Researcher: The surface this binder covers on 5-formyltetrahydrofolate cyclo-ligase is mostly loops, with hydrophobic side chains among acidic ones.

The target is: MRVLRRSVADPVERSRAIVRQLRSMPDVQRADTVMAFTPVAGEPDVTELMVHGGVLPEHEPDPASVDVVIVPGLAFTPRGDRLGQGGGWYDRFLAGLRPDAVTIGVGFHEQVVDHLPVESHDIRLHHIVTA

The starting 68-residue minibinder is: NPSVADEILARILPILIRAYRRYLRQNPGASEEAQRKFLRGLVRIYRLQARAVLRADGEELDEYFKPR

Computed backbone of the complex, before any changes:
């Protein structure tokens, strides 16, 4: 008999697992400014990271002021490729980051695929965190 | 909120279709097996999104239309 946890509490529990993983990363622990996102349906809720301060895309932060960017997407590869929502906002924002800034894609494990089509100037994320 | 949910899914589907077309264009030598595996991944992603959107309330759905 299989437990149906994926259908009732799965998104909440999996989101908490992602937040725990993010909090364990040295780059996140030492960051002064973390940019996260307000989740839409189908995205992990990582807003617990914002409890101690953080920035959102709608704050229009200067990319040079951000130490860690937590990035949503429709799909990711283990190598850091990302398929976004089509608006291009993150692609433009990531291009302006300092070289020492860290980029982390977050998603549910179903969103990981072996391959995504890429362009030569696409920016790969440094880490992909899923649960 | 079926009509708003329908609108959101209508925005997601073209993104996935474009990704599939780009994959085929960039990988003309890919086997049928590789093509099907990639397509299955996109279908899995669409199903995840559809379940989430159909379950969401109106406030959650409104967030979808903000700039990202």
């Amino acid at each position: 008999m299989r437990v149906l946890r994926r259908s009732v509490a799965d998104p909440v529990e999996r989101s908490r697992a992602i937040v725990r993983q993010l909090r364990s990363m040295p780059d996140v622990q030492r960051a002064d400014t973390v940019m996260a996102f307000t989740p839409v349906a189908g995205e992990p809720d990582v807003t617990e990271l914002m409890v101690h301060g953080g920035v959102l895309p709608e704050h229009e932060p200067d990319p040079a002021s951000v130490d860690v960017v937590i990035v949503p997407g429709l799909a990711f590869t283990p190598r850091g490729d990302r398929l976004g929502q089509g608006g291009g906002w993150y692609d433009r924002f990531l291009a302006g980051l300092r070289p020492d800034a860290v980029t982390i894609g977050v998603g549910f494990h179903e969103q990981v695929v072996d391959h995504l089509p890429v362009e030569s100037h696409d920016i790969r994320l440094h880490h992909i965190v899923t649960a | 909120n079926p009509s708003v949910a329908d609108e959101i899914l209508a925005r997601i589907l073209p993104i996935l279709i474009r990704a599939y077309r780009r994959y085929l264009r960039q990988n003309p030598g890919a086997s049928e097996e590789a093509q099907r595996k990639f397509l299955r991944g996109l279908v899995r992603i669409y199903r995840l999104q559809a379940r989430a959107v159909l379950r969401a309330d109106g406030e959650e759905l409104d967030e979808y239309f903000k700039p990202r």

Modeller: The structures here are computed, so every effect on binding is a prediction, not a measurement. Each step mutates the parent sequence, meaning the best design so far.

Researcher: What happens to binding with A19S, R51K and E63D?

Modeller: It likely goes down. Binder position 19 leaves target Leu83, 51 loses its faint touch on target Ser7, and 63 leaves target Thr38 and Val40. The binder sits differently, and no single mutation can be blamed.

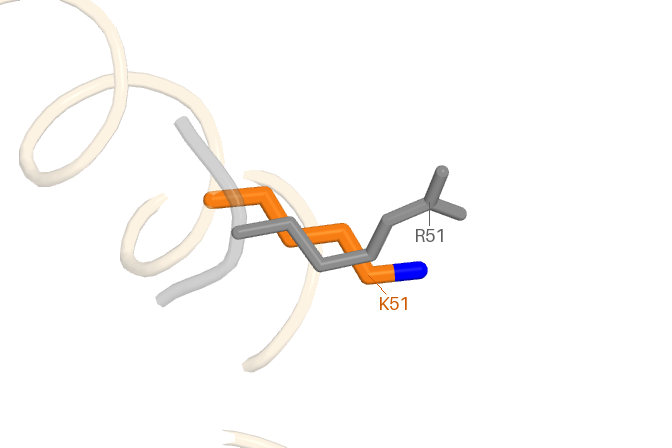
R51K, old side chain gray and new orange, with the old binder overlaid on the new pose and no target residue (otherwise blue) near enough to draw. Dashes in these pictures mark polar contacts in a single prediction; the text follows the consensus of the predictions, so the two can differ.

Researcher: Is A19L an upgrade?

Modeller: No, a large predicted downgrade. In the binder's first helix, Ala19 rests on target Leu83, while leucine also reaches Leu116 and Pro117. Binder Glu63 loses target Val40, but the contacts don't explain so steep a fall.

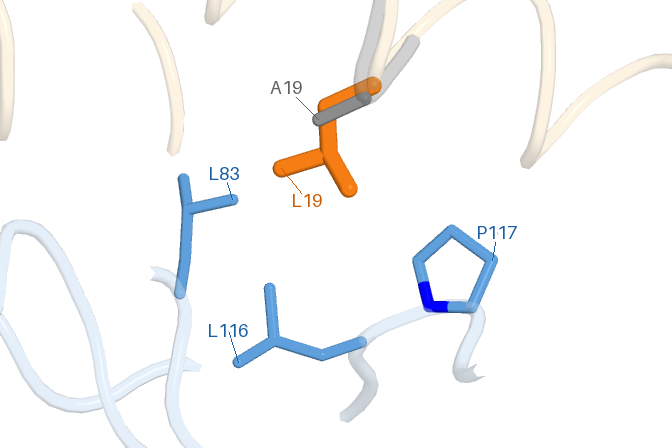
A19L with target Leu83, Leu116 and Pro117.

Researcher: Do L48F, A56V and E63Y leave the target bound more firmly?

Modeller: No, less firmly, as modelled. The binder shifts, and the mutated positions lose their target partners: Gln111 for 48, a marginal Ala41 for 56, and Thr38 and Val40 for 63. Their effects can't be separated here.

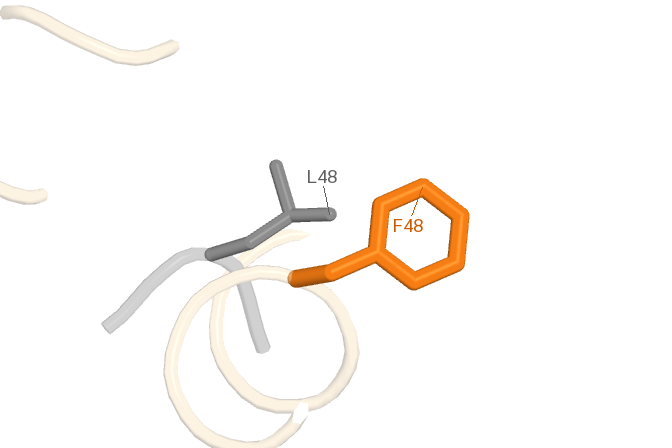
L48F, with the old binder overlaid on the new pose and no target residue in range.

Researcher: What happens to binding in the R68N variant?

Modeller: It likely drops. The binder's terminal Arg68 lies against target Val40 and forms a salt bridge with Glu43. Short, neutral asparagine keeps neither, suggesting that reach and positive charge matter here.

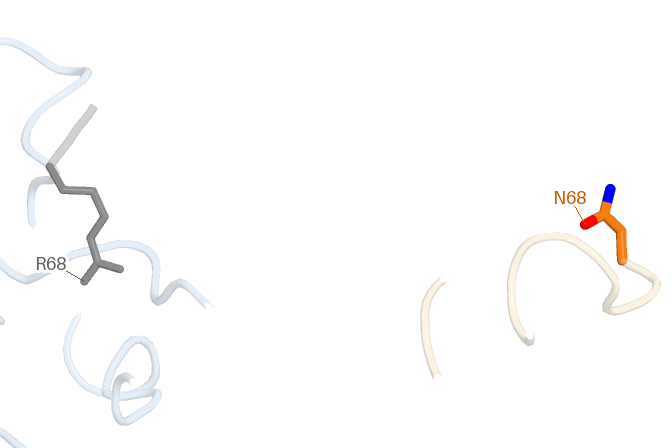
R68N, with the old binder overlaid on the new pose and no target residue in range.

Researcher: Is L48F alone an upgrade?

Modeller: Yes, a predicted upgrade, and it joins the parent sequence. In the binder's second helix, Leu48 meets target Gln111; phenylalanine adds Gly42, Phe108 and Glu110. The broad ring probably fills this patch better, so the earlier setback seems to involve its companion mutations.

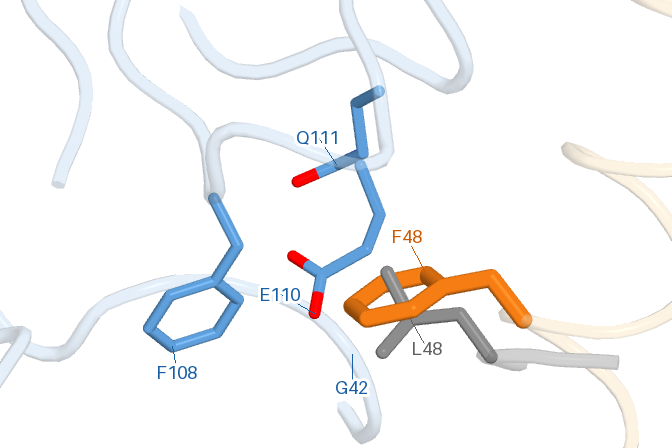
L48F with target Gly42, Phe108, Glu110 and Gln111.

Researcher: Do Y23F, R55K and A56E give a firmer hold than that parent sequence?

Modeller: No, a looser one is expected. Binder position 23 trades a brush with target Pro117 for packing on His115, 55 stays uninvolved, and 56 only grazes target Ala41 and Gly42. Binder Glu63 loses target Thr38, but the cause is unclear.

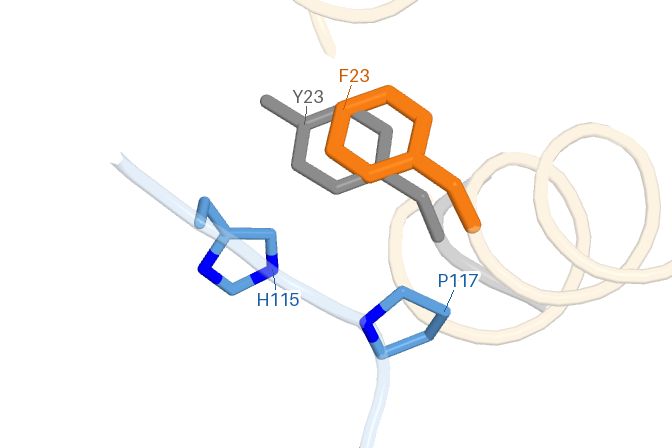
Y23F with target His115 and Pro117.

Researcher: What does P67H do to binding?

Modeller: It likely goes up, and the mutation is kept. Pro67 in the binder's tail has no lasting partner, whereas histidine settles against target Pro57, Glu58 and Trp89. Binder Arg68 also gains a hydrogen bond to the target's Thr38 backbone. A polar ring plausibly suits this aromatic and acidic patch, and removing proline may free the tail.

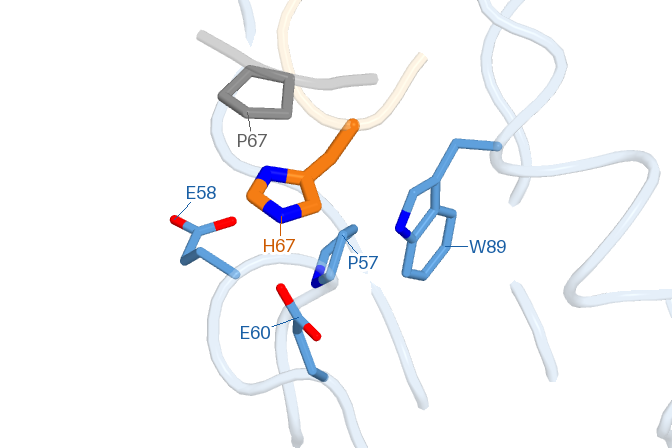
P67H with target Pro57, Glu58, Glu60 and Trp89.

Researcher: Are P14G, E60Q and E63R an upgrade?

Modeller: Yes, a computed upgrade, and all carry forward. In the binder's third helix, Glu63 only skims target Val40; arginine packs there and hydrogen-bonds to the Pro39 backbone. Binder Gln60 now brushes that loop, while position 14 stays off the target. Shedding negative charge near an acidic surface may help, but the credit belongs to the group.

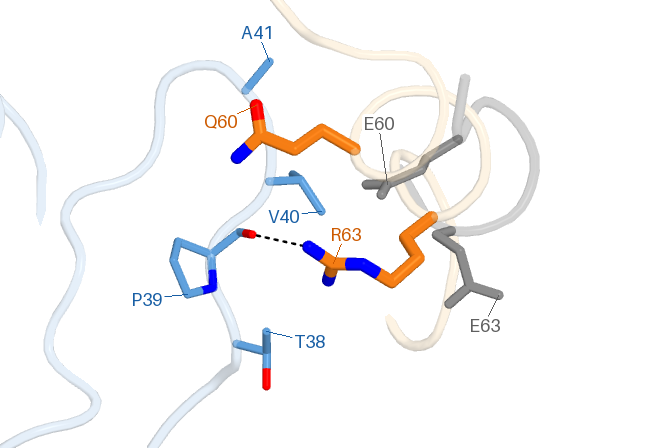
E63R and E60Q with target Thr38, Pro39, Val40 and Ala41.

Researcher: I'm curious whether Y46F, Q49M and Y64F secure the target more firmly.

Modeller: No, about as firmly in the prediction, so the parent sequence stands. Binder Met49 keeps target Leu74 and adds Gly42, while position 46 remains unengaged. Binder Phe64 retains tyrosine's contacts with target Val40, Ala41 and Gln85, so the hydroxyl looks dispensable.

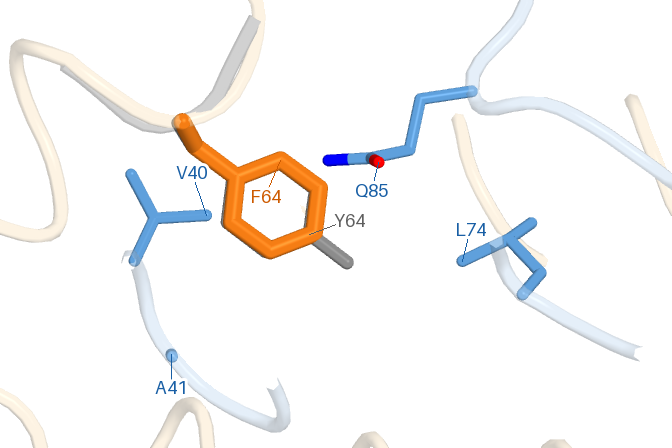
Y64F with target Val40, Ala41, Leu74 and Gln85.

Researcher: What happens to binding with R22Q?

Modeller: It likely stays put. Binder position 22 still rests on target Pro117, and its salt bridge with Glu119 becomes a hydrogen bond, apparently an adequate substitute.

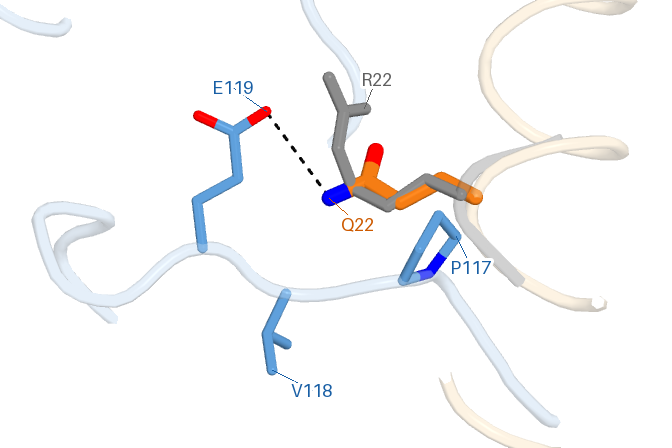
R22Q with target Pro117, Val118 and Glu119.

Researcher: Is K37Y an upgrade?

Modeller: No, more of a predicted sidegrade. Binder Lys37 forms a salt bridge with target Asp114. Tyrosine offers that residue packing and a hydrogen bond instead, which may compensate.

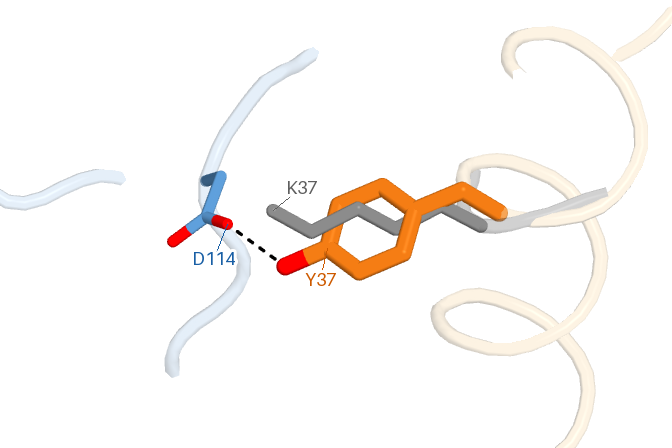
K37Y with target Asp114.

Researcher: Does G41A leave the target bound more firmly?

Modeller: No, just as firmly, as modelled. The added methyl turns a glancing touch on target Val113 into packing. Binder Ile45 and Phe65 lose target Leu74 and Gln85 respectively, perhaps offsetting that.

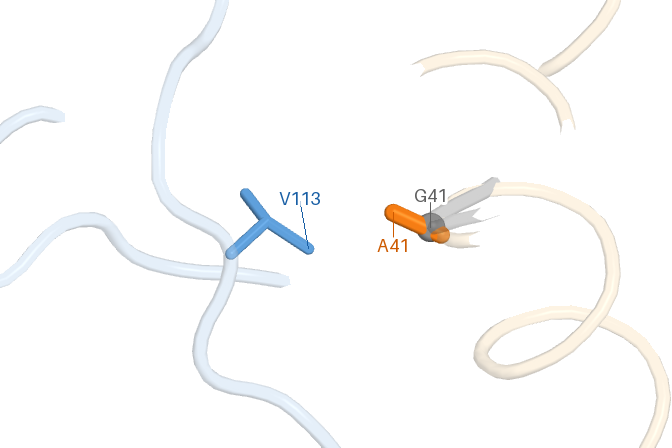
G41A with target Val113.

Researcher: What happens to binding in the A19E variant?

Modeller: It likely holds steady. Binder Ala19 by now only grazes target Leu83 and Pro117, and glutamate lies against both. Size alone therefore seems not to explain leucine's result, though the parent sequence differs.

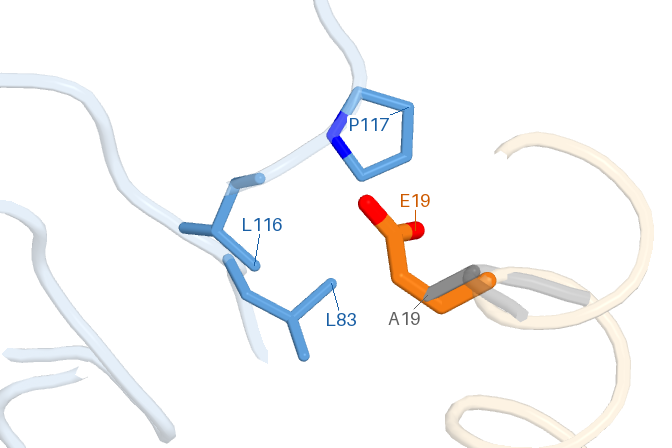
A19E with target Leu83, Leu116 and Pro117.

Researcher: Are Q60V, H67I and R68T an upgrade?

Modeller: No, an expected downgrade. Binder Val60 sits more snugly on target Val40 and Ala41. But position 67 abandons target Pro57, Glu58, Trp89 and a hydrogen bond to target Glu60, meeting Val40 instead. Binder Thr68 keeps only target Gln85, losing Val40, the Glu43 salt bridge and the Thr38 hydrogen bond. The tail's losses probably outweigh the gain, though no mutation is isolated.

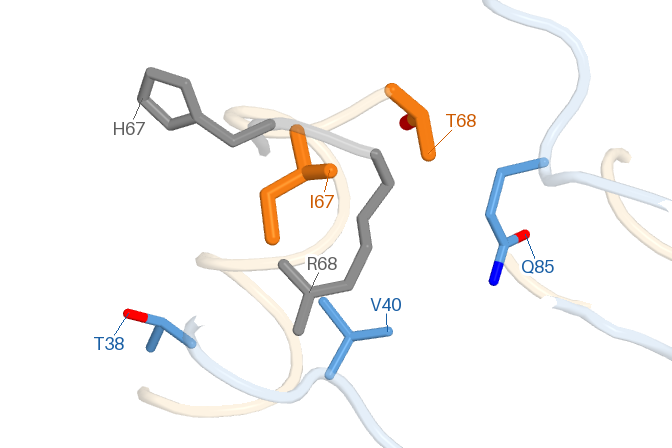
R68T and H67I with target Thr38, Val40 and Gln85, the old binder overlaid on the new pose.

Researcher: Does R22K give a firmer hold?

Modeller: No, the computed hold is about the same. Like arginine, lysine lies along target Pro117 and forms a salt bridge with Glu119, as suits a long, positive side chain.

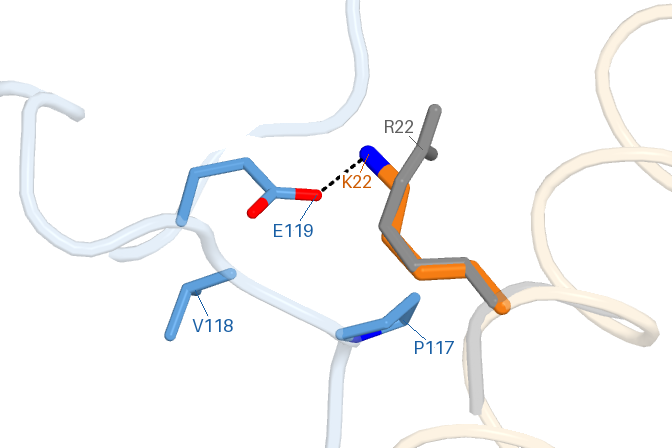
R22K with target Pro117, Val118 and Glu119.

Researcher: What does R44H do to binding?

Modeller: It likely changes little. Binder Arg44 hydrogen-bonds to the target backbone at Glu110 and Val112. Histidine keeps the Glu110 bond and adds packing there, possibly making up the difference.

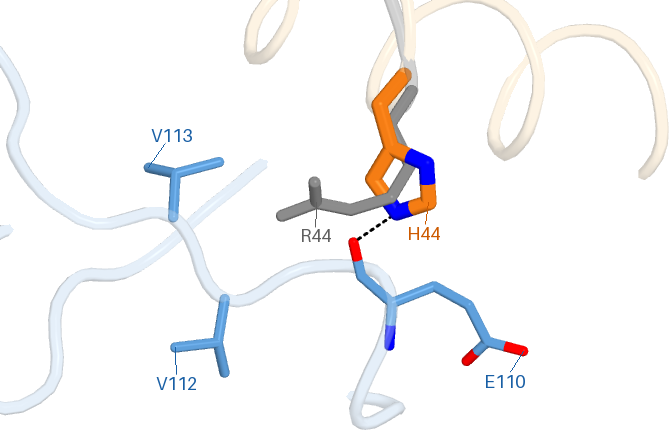
R44H with target Glu110, Val112 and Val113.

Researcher: Is K37F an upgrade?

Modeller: No, a modelled sidegrade. Phenylalanine leans on target Asp114 without lysine's salt bridge. Together with tyrosine's result, that suggests the charge is optional.

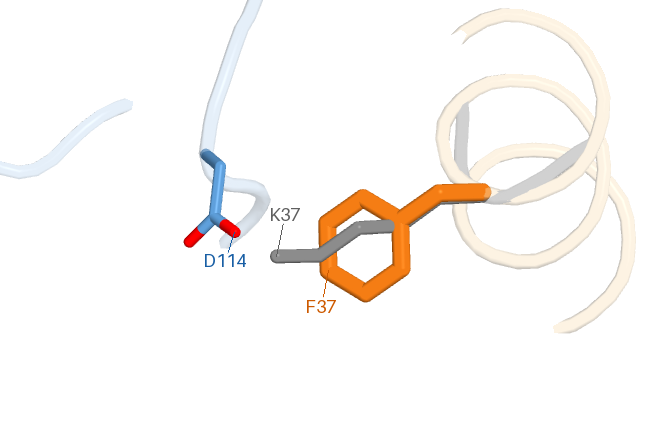
K37F with target Asp114.

Researcher: Which design comes out best overall?

Modeller: The one carrying P14G, L48F, E60Q, E63R and P67H. It is predicted to bind far better than the start, with a confidently modelled interface.

Its sequence is: NPSVADEILARILGILIRAYRRYLRQNPGASEEAQRKFLRGLVRIYRFQARAVLRADGEQLDRYFKHR

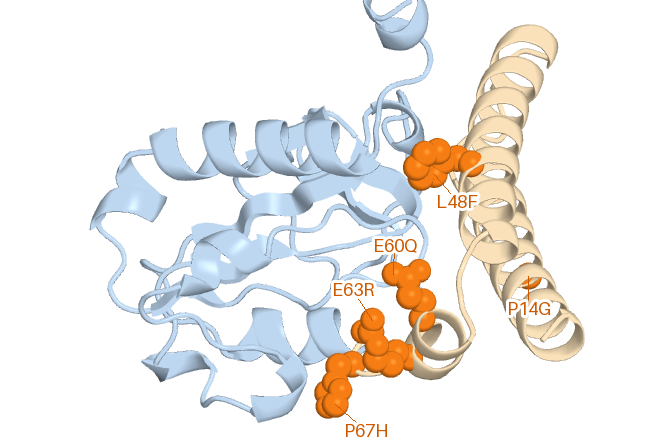
The final complex, target pale blue and binder pale orange, with side chains that differ from the start as orange spheres.

Researcher: What does this target want from a binder?

Modeller: The predictions favor an aromatic ring at binder position 48, beside target Phe108. It extends a hydrophobic face, untested by mutation, where binder Ile15 and Ile45 meet target Leu74, and binder Phe38 meets target His115 and Pro117. In the tail, they favor histidine at 67 against target Trp89 and arginine at 68 reaching target Glu43. Near target Val40, either tyrosine or phenylalanine serves at binder position 64, and binder Arg63 is favored together with Gln60 and Gly14.

Binder positions 22, 37 and 44 tolerate the alternatives tried, each of which keeps a target contact. The predictions argue against leucine at 19, against shortening Arg68, and against assuming that extra contacts alone mean tighter binding.